# Mutating an antibody against a Robiginitomaculaceae toxin

A tyrosine stands out from one helix of this Robiginitomaculaceae toxin, with isoleucines and acidic residues for neighbors. Our starting antibody Fv gathered its long heavy-chain CDR-H3 loop around that ring.

The target, possibly a single domain of the toxin: MAAPIFSPAAQADIEDIYHYTLQNWGIEQAEKYIRALGASCHDLGYGSKRGLDVGNIRPGYKKLSCGSHFIFFKVTDTEKTEIIRILHQSMDVDRHL

The starting antibody: VH: QVQLVQSGAEVKKPGSSVKVSCKASGGTLSRLLISWVRQAPGQGLEWMGWIYIKNGAPNYAQKFQGRVIITADESSNTAYMELNSLKSEDTAVYYCAKDSVRIILSRDGTVDTWLDIWGQGTMVTVSS VL: DIVLTQTPLSLPVSLGDQASISCRSSQSLLNSNGNNLLHWYLQKPGQSPKLLIYKASNRASGVPDRFSGSGSGTDFTLKISRVEAEDLGVYFCSQSIQVPPYTFGAGTKLELK

The predicted pose of the binder on its target:
Amino acid sequence: MAAPIFSPAAQADIEDIYHYTLQNWGIEQAEKYIRALGASCHDLGYGSKRGLDVGNIRPGYKKLSCGSHFIFFKVTDTEKTEIIRILHQSMDVDRHL
Amino acid sequence: QVQLVQSGAEVKKPGSSVKVSCKASGGTLSRLLISWVRQAPGQGLEWMGWIYIKNGAPNYAQKFQGRVIITADESSNTAYMELNSLKSEDTAVYYCAKDSVRIILSRDGTVDTWLDIWGQGTMVTVSS
Amino acid sequence: DIVLTQTPLSLPVSLGDQASISCRSSQSLLNSNGNNLLHWYLQKPGQSPKLLIYKASNRASGVPDRFSGSGSGTDFTLKISRVEAEDLGVYFCSQSIQVPPYTFGAGTKLELK
Repeated sequence: MAAPIFSPAAQADIEDIYHYTLQNWGIEQAEKYIRALGASCHDLGYGSKRGLDVGNIRPGYKKLSCGSHFIFFKVTDTEKTEIIRILHQSMDVDRHL
Repeated sequence: QVQLVQSGAEVKKPGSSVKVSCKASGGTLSRLLISWVRQAPGQGLEWMGWIYIKNGAPNYAQKFQGRVIITADESSNTAYMELNSLKSEDTAVYYCAKDSVRIILSRDGTVDTWLDIWGQGTMVTVSS
Repeated sequence: DIVLTQTPLSLPVSLGDQASISCRSSQSLLNSNGNNLLHWYLQKPGQSPKLLIYKASNRASGVPDRFSGSGSGTDFTLKISRVEAEDLGVYFCSQSIQVPPYTFGAGTKLELK
């Protein structure tokens, strides 16, 4: 069990989500949402939550719903959870994964 | 590198209002969170509030709630701080500062902030 | 609000001295990701504050390595290994664990003997 690893693209997604939420709902909601995303990512890294298989799009990939987003992740060769992207549920996954 | 340039010094009478501007230029301007901090002569620093330029929705320190209005003009990357019902104890240098923001999700979800780049300051003198 | 207590309030030095400034917080500044949200600023005479150290120990861009920050939780220290004339001014600590609002220490004036 270990803390999850974040891809560079996932890190950029997180920044965009924070600023979008801040822009639309203010600081309290943005911090609450970031805490929820962090809790979900932590749970994936330590195995207390499981995702849905999306192998029909990308082999080995899974997703977990959190708020208005999907967290896309995989388990690496070293048995660590890697967060690949965090995309709004309305986004076209093929175009953004 | 972002730079913050503030409007010039002002002398005001008690009971009036002042509006100080803070224009951002250079660097990356897409994610500007701007704080206002004041410093009375010979005193420490006191945070007044902040605004995210894009959404124009400010947040205020409780002490200033009801007297301060913080606004933004996204098209000019300018934040404004207006302080109403001025008193002599409002005599101070008023600074704007850009908040740096780092979001970290590795153990929990946290939003780490600190004041990074500061404007040059605007002296506001309130006297009869 | 979180109270930050700086000691000393005035620190007379000779150039080349080692200097040490303390900031004590009324509450822990350590967040759930293991970061201490304590920051240090220098305000030189007639100037705006400038960021020196963020998150307890990280030097801001362009800050010389003679400045170092340390500490965790409630007790923090800024050290200057060899004081230079350009280091004179007032040092403030600041917290961002509970924002809004930011709060600041009262300042430590570093001045020549």

Every structure and every change in binding here came from computation, not experiment. Numbering runs sequentially along each chain. Antibody residues are labeled heavy or light, and the rest belong to the toxin.

The tyrosine was Y18, and heavy V101, I103 and V111 all rested against it. Heavy L105 reached a greasy patch around F6, I14 and L37, while CDR-H1 and CDR-H2 covered the stretch from E15 to I27. Each design was built on the current lead, the best sequence up to that point, and compared with it.

## Heavy V101K

Heavy V101, in CDR-H3, lay against Y18. Applied to the starting antibody, V101K was predicted to be detrimental to binding. The model gave no reliable placement for the variant, but a long, charged lysine was probably a poor substitute for a compact hydrophobe beside an aromatic ring.

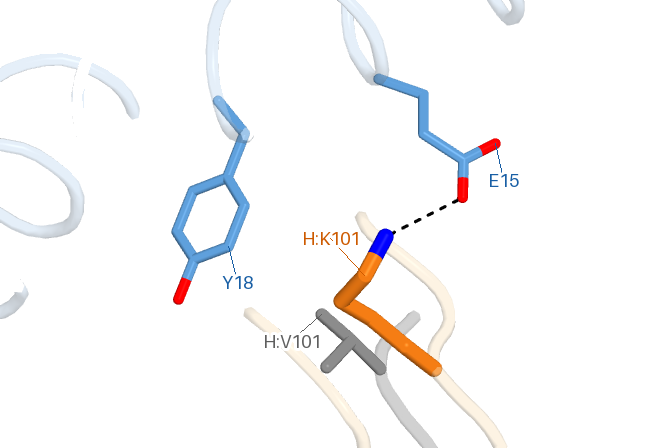
Heavy V101K near E15 and Y18, with the old side chain in gray, the new one in orange and toxin residues in blue. These views use one predicted model apiece and draw its polar contacts as dashes; the text counts only contacts that most of the models share.

## Heavy Y52I

Heavy Y52, in CDR-H2, touched H19, L22 and Q23. Predicted affinity after Y52I stood about level with that of the current lead, which stayed in place. Isoleucine kept L22 and Q23 but let go of H19, and the heavy I103 backbone gained a hydrogen bond to Q11. A smaller hydrophobe could apparently do much of the ring's job.

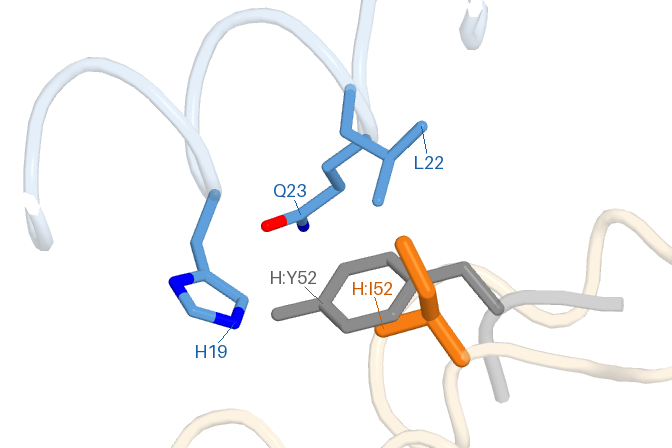
Heavy Y52I beside toxin H19, L22 and Q23.

## Heavy R107L

Heavy R107, in CDR-H3, only grazed H42. In the modeled complex, R107L was an affinity-reducing mutation. The variant could not be placed with confidence, so its contacts offer no explanation. Arginine's charge may have suited the neighborhood of acidic D43, although no salt bridge was seen.

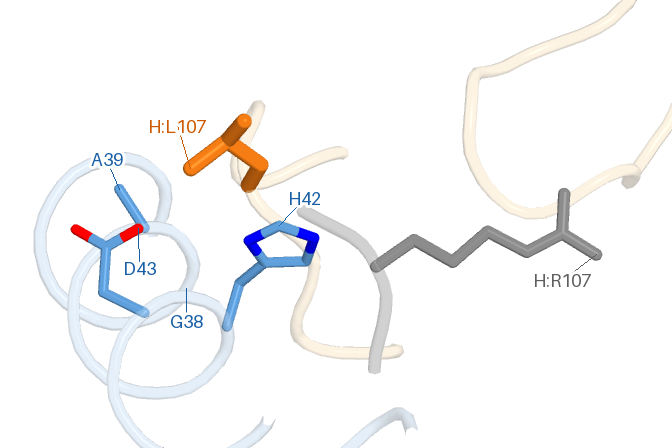
Heavy R107L, laid onto the earlier design's pose, near toxin G38, A39, H42 and D43.

## Heavy N55R

Heavy N55, in CDR-H2, hydrogen-bonded to the backbone of Q23. The N55R variant behaved as an improved binder in the predictions and became the current lead.

Arginine kept that bond and also lay against Q23, and the heavy I103 backbone bonded to Q11. Some contacts went: the heavy R31 salt bridge to E15, heavy Y52 on Q23 and heavy V101 on Y18. The longer side chain plausibly helped by offering both hydrogen-bond donors and packing surface at the end of the helix.

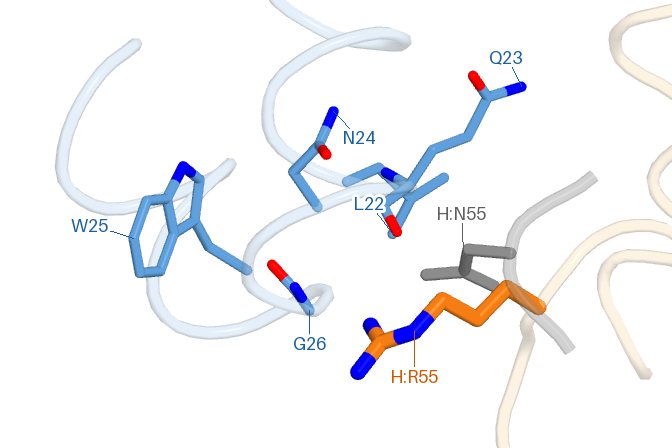
Heavy N55R beside the toxin stretch from L22 to G26.

## Heavy S106F

Heavy S106, in CDR-H3, brushed A3, P4, F6 and H42. With S106F, affinity was expected to fall. Phenylalanine settled only against A3, and heavy R31 regained its salt bridge to E15. The ring seems to have found no pocket to repay its bulk.

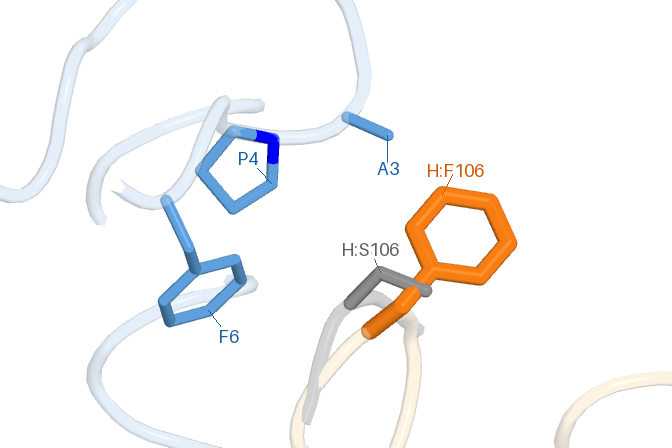
Heavy S106F near toxin A3, P4 and F6.

## Heavy R107P and light V99G

This design changed heavy R107, still at the fringe of H42, along with light V99, a CDR-L3 residue with no lasting toxin contact. What the pair produced was weaker predicted binding.

Proline met A39 and H42, while the glycine stayed out of contact. Heavy R31, Y52 and K54 gained polar contacts, but heavy R55 lost its hold on Q23 and heavy I103 its bond to Q11. Those losses may have outweighed the gains, though neither mutation can be blamed individually.

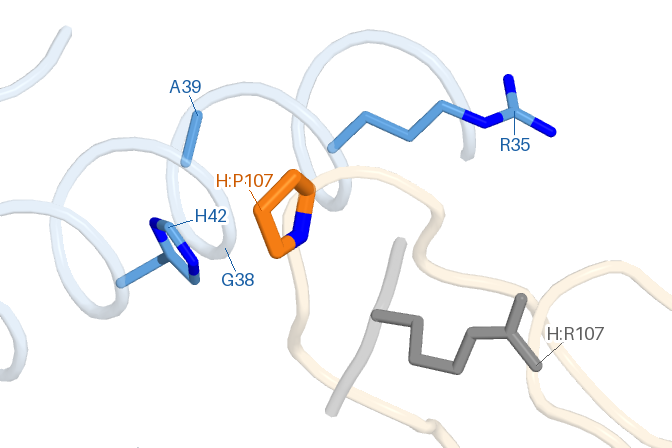
Heavy R107P near toxin R35, G38, A39 and H42, with the old binder laid onto the new pose.

## Heavy V111L

Heavy V111, in CDR-H3, leaned on Y18. V111L was predicted to be severely detrimental to binding, and no dependable structure of the complex emerged. Leucine is only one carbon larger, but it branches farther from the backbone. The space beside Y18 may have been too snug for it, or the loop may have relied on valine's shape.

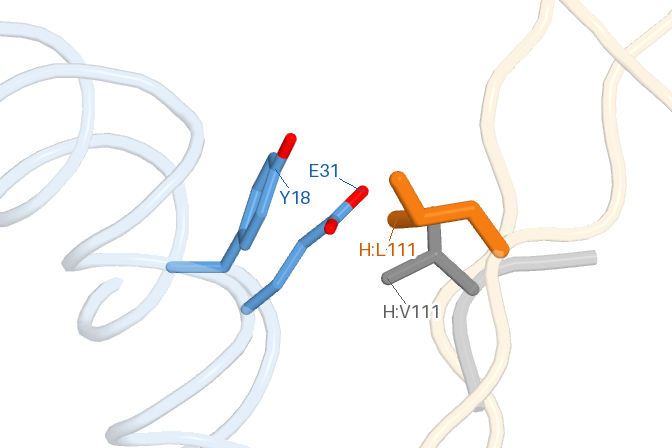
Heavy V111L near toxin Y18 and E31.

## Heavy G109F

Heavy G109, in CDR-H3, hovered just within reach of I34, R35 and G38. Computed affinity after G109F stood above that of the current lead, and this design took over, carrying heavy N55R with it.

The ring packed against E31, I34 and R35, probably covering helix surface that glycine had left bare. Heavy I103 gave up I34, but heavy R102 formed a salt bridge with E15, and the backbones of heavy S30 and L105 bonded to Q23 and H42, respectively.

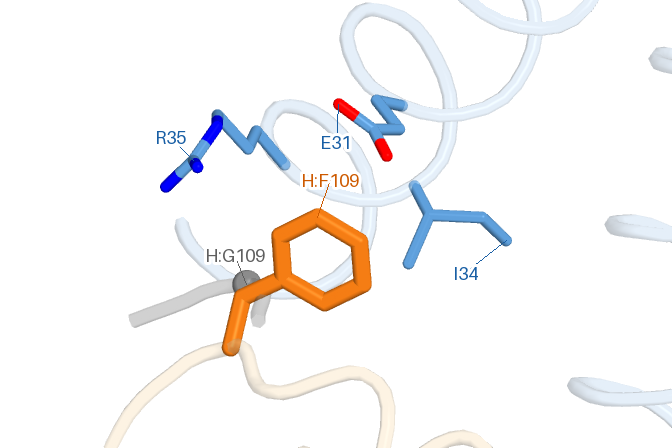
Heavy G109F beside toxin E31, I34 and R35.

## Heavy F109L

Heavy F109 now spanned E31, I34 and R35. In the modeled complex, F109L was a strongly affinity-reducing mutation. Leucine kept I34 and R35 but missed E31, while heavy R31 picked up contact with E15 and heavy Y52 a hydrogen bond to H19. Such modest changes do not fully explain the drop, but they suggest that the broad, flat ring mattered beyond simply being hydrophobic.

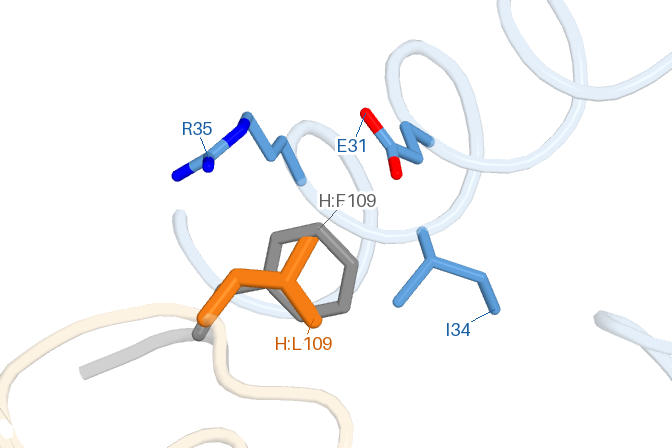
Heavy F109L beside toxin E31, I34 and R35.

## Heavy R31K

Heavy R31, in CDR-H1, lay against D16 and H19 and formed a salt bridge with D16. The R31K variant was predicted to bind about as well as the current lead and did not replace it. Lysine reproduced the same contacts, so either positive side chain appeared to serve.

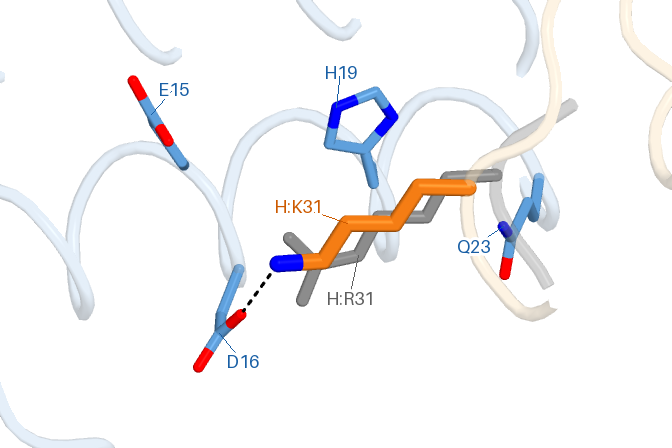
Heavy R31K near toxin E15, D16, H19 and Q23.

## Heavy T113Y

Heavy T113, in CDR-H3, had no persistent contact with the toxin. With T113Y, affinity was expected to fall steeply.

Yet the tyrosine hydrogen-bonded to Y18 and touched I27, and heavy R31, W50 and Y52 gained contacts too. Meanwhile, heavy S30 and K54 lost Q23, and heavy R31 no longer packed against D16. The large ring may have nudged the other loops out of position, but the contacts alone do not account for so large a loss.

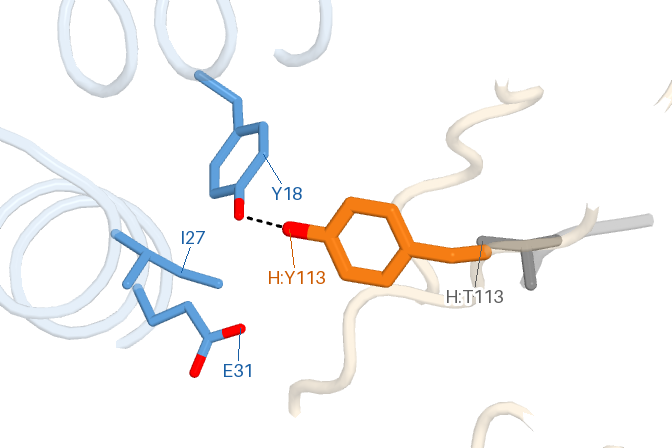
Heavy T113Y near toxin Y18, I27 and E31.

## Heavy R31F and heavy R107W

Two arginines became aromatic here: heavy R31, which touched H19 and paired with D16, and heavy R107, which skimmed H42. What this produced in the model was much weaker binding. Phenylalanine retained only H19, and tryptophan rested on A3. Losing the D16 salt bridge was one plausible cost, but the two effects cannot be separated.

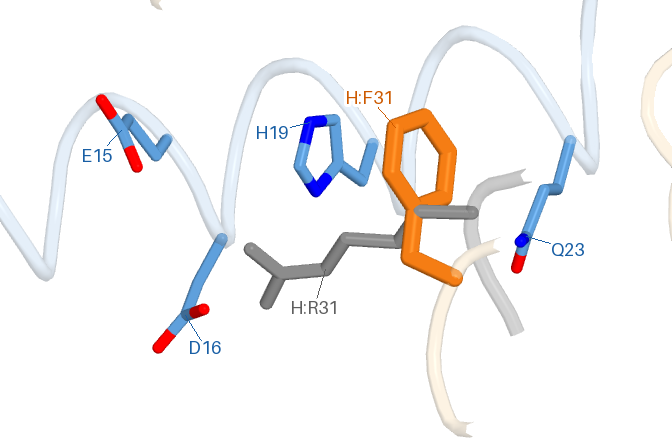
Heavy R31F near toxin E15, D16, H19 and Q23.

## Heavy R31K and heavy D108P

Heavy R31, the partner of D16 and H19, again became lysine, this time alongside a proline at heavy D108, a CDR-H3 residue with no regular toxin contact. Together they were predicted to be beneficial for binding, and both passed into the current lead.

Lysine preserved arginine's contacts, proline just brushed R35, and the antibody shifted on the toxin. Heavy W50 gained I27, and heavy Y52 bonded to H19 and touched Q23. Heavy S30 and K54 left Q23, and heavy L105 left I34.

Since R31K alone had been neutral, D108P was the likelier source of the gain, though it was never tried by itself. Proline may have stiffened the loop in a useful shape.

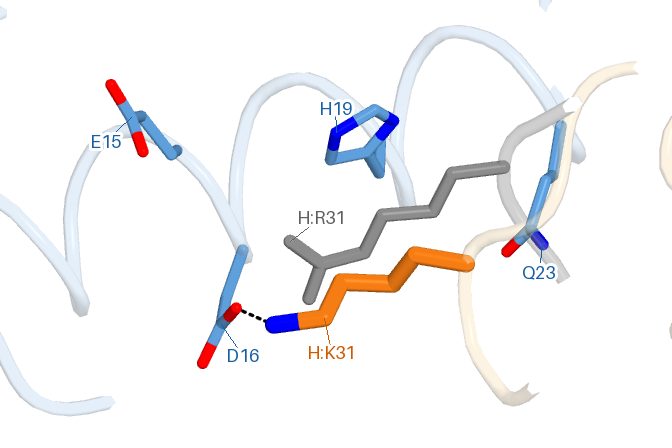
Heavy R31K near toxin E15, D16, H19 and Q23.

## Heavy I103S

Heavy I103, in CDR-H3, nestled among I14, E15 and Y18, with its backbone bonded to Q11 and E15. Predicted affinity after I103S stood far below that of the current lead, and the model could not settle on a binding position. Serine can make the same backbone bonds in principle, so the missing hydrophobic bulk was the likely problem.

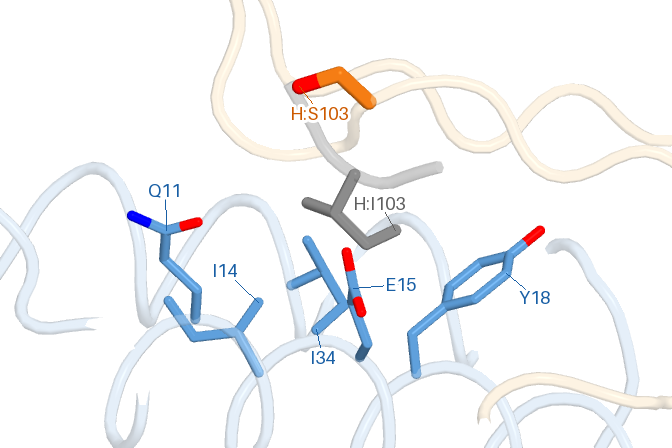
Heavy I103S among toxin Q11, I14, E15, Y18 and I34.

## Heavy S106V

Heavy S106 by now made a backbone hydrogen bond to H42. In the modeled complex, S106V was an affinity-reducing mutation. Valine lost the bond and only skirted H42, although heavy I103 recovered I34. As with phenylalanine earlier, a larger, nonpolar residue seemed to suit this part of the loop less well than serine.

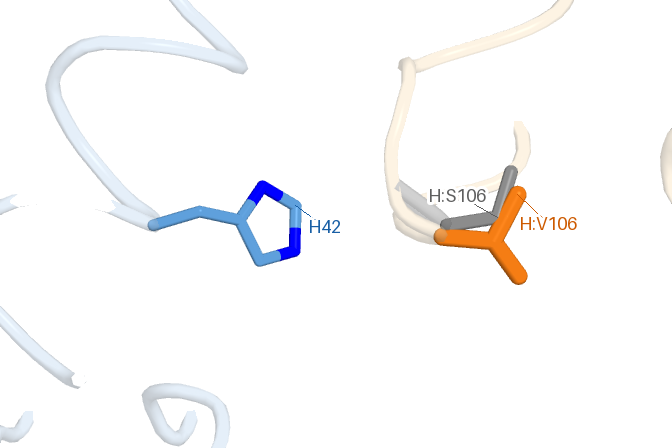
Heavy S106V beside toxin H42.

## Heavy L105W

Heavy L105, in CDR-H3, fitted against F6, Q11 and I14. The L105W variant behaved as a badly compromised binder in the predictions. Tryptophan kept Q11 and I14 but lost F6. Heavy I103 also lost its bond to Q11, and heavy F109 came away from L37 and C41, which suggests that the oversized ring pried its neighbors off the surface.

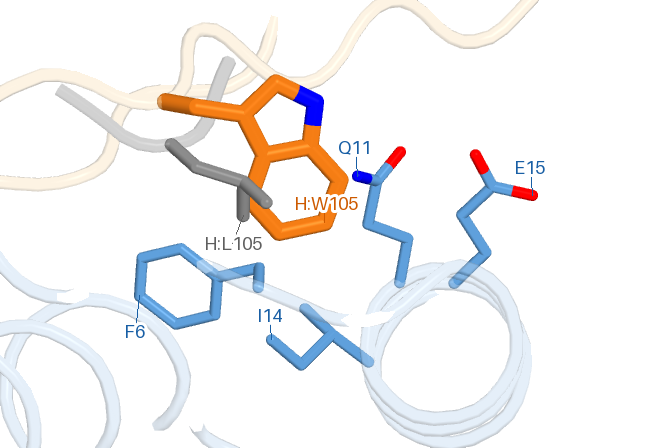
Heavy L105W near toxin F6, Q11, I14 and E15.

## The best design

The best design carried heavy R31K, N55R, D108P and G109F. It was predicted to bind far better than the starting antibody, with a confidently modeled interface.

Its sequence: VH: QVQLVQSGAEVKKPGSSVKVSCKASGGTLSKLLISWVRQAPGQGLEWMGWIYIKRGAPNYAQKFQGRVIITADESSNTAYMELNSLKSEDTAVYYCAKDSVRIILSRPFTVDTWLDIWGQGTMVTVSS VL: DIVLTQTPLSLPVSLGDQASISCRSSQSLLNSNGNNLLHWYLQKPGQSPKLLIYKASNRASGVPDRFSGSGSGTDFTLKISRVEAEDLGVYFCSQSIQVPPYTFGAGTKLELK

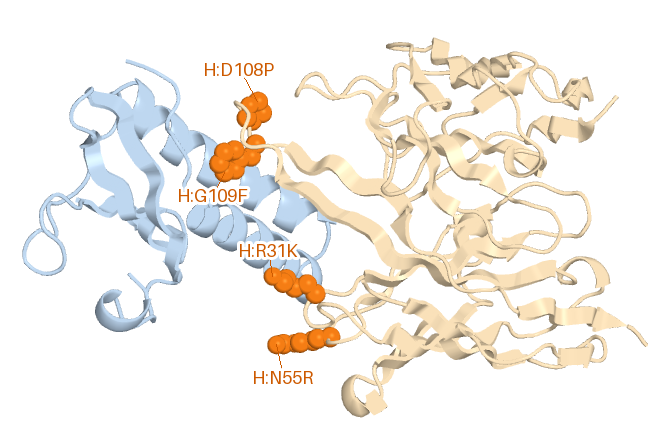
The whole final complex, with the toxin in pale blue, the antibody in pale orange and side chains that differ from the start as orange spheres.

## What this toxin wants from a binder

The predictions favored a closely fitted, hydrophobic CDR-H3. Heavy V101, I103 and V111 surrounded Y18, and heavy L105 covered F6, Q11 and I14. Heavy 109 favored phenylalanine, which ended up against F6, I14, I34, L37, G38, C41 and H42. Between them, the preferred residues were a small serine at heavy 106, arginine at heavy 107 against H42 and Y46, and probably proline at heavy 108.

Around that core, the models favored a positive charge at heavy 31 for D16, and arginine at heavy 55, which finally hydrogen-bonded to N24. Heavy 52 accepted tyrosine or isoleucine beside L22 and Q23. Heavy W50 and light P100 covered I27, though neither was varied.

The predictions argued against charge at heavy 101, a small polar residue at heavy 103, leucine at heavy 109 or 111, and extra bulk at heavy 105, 106 or 113. Every design that replaced heavy R107 also fared worse. A large ring was favored where it took the place of a glycine facing the toxin's helix, while those added elsewhere in CDR-H3 came with weaker predicted binding even when they made new contacts.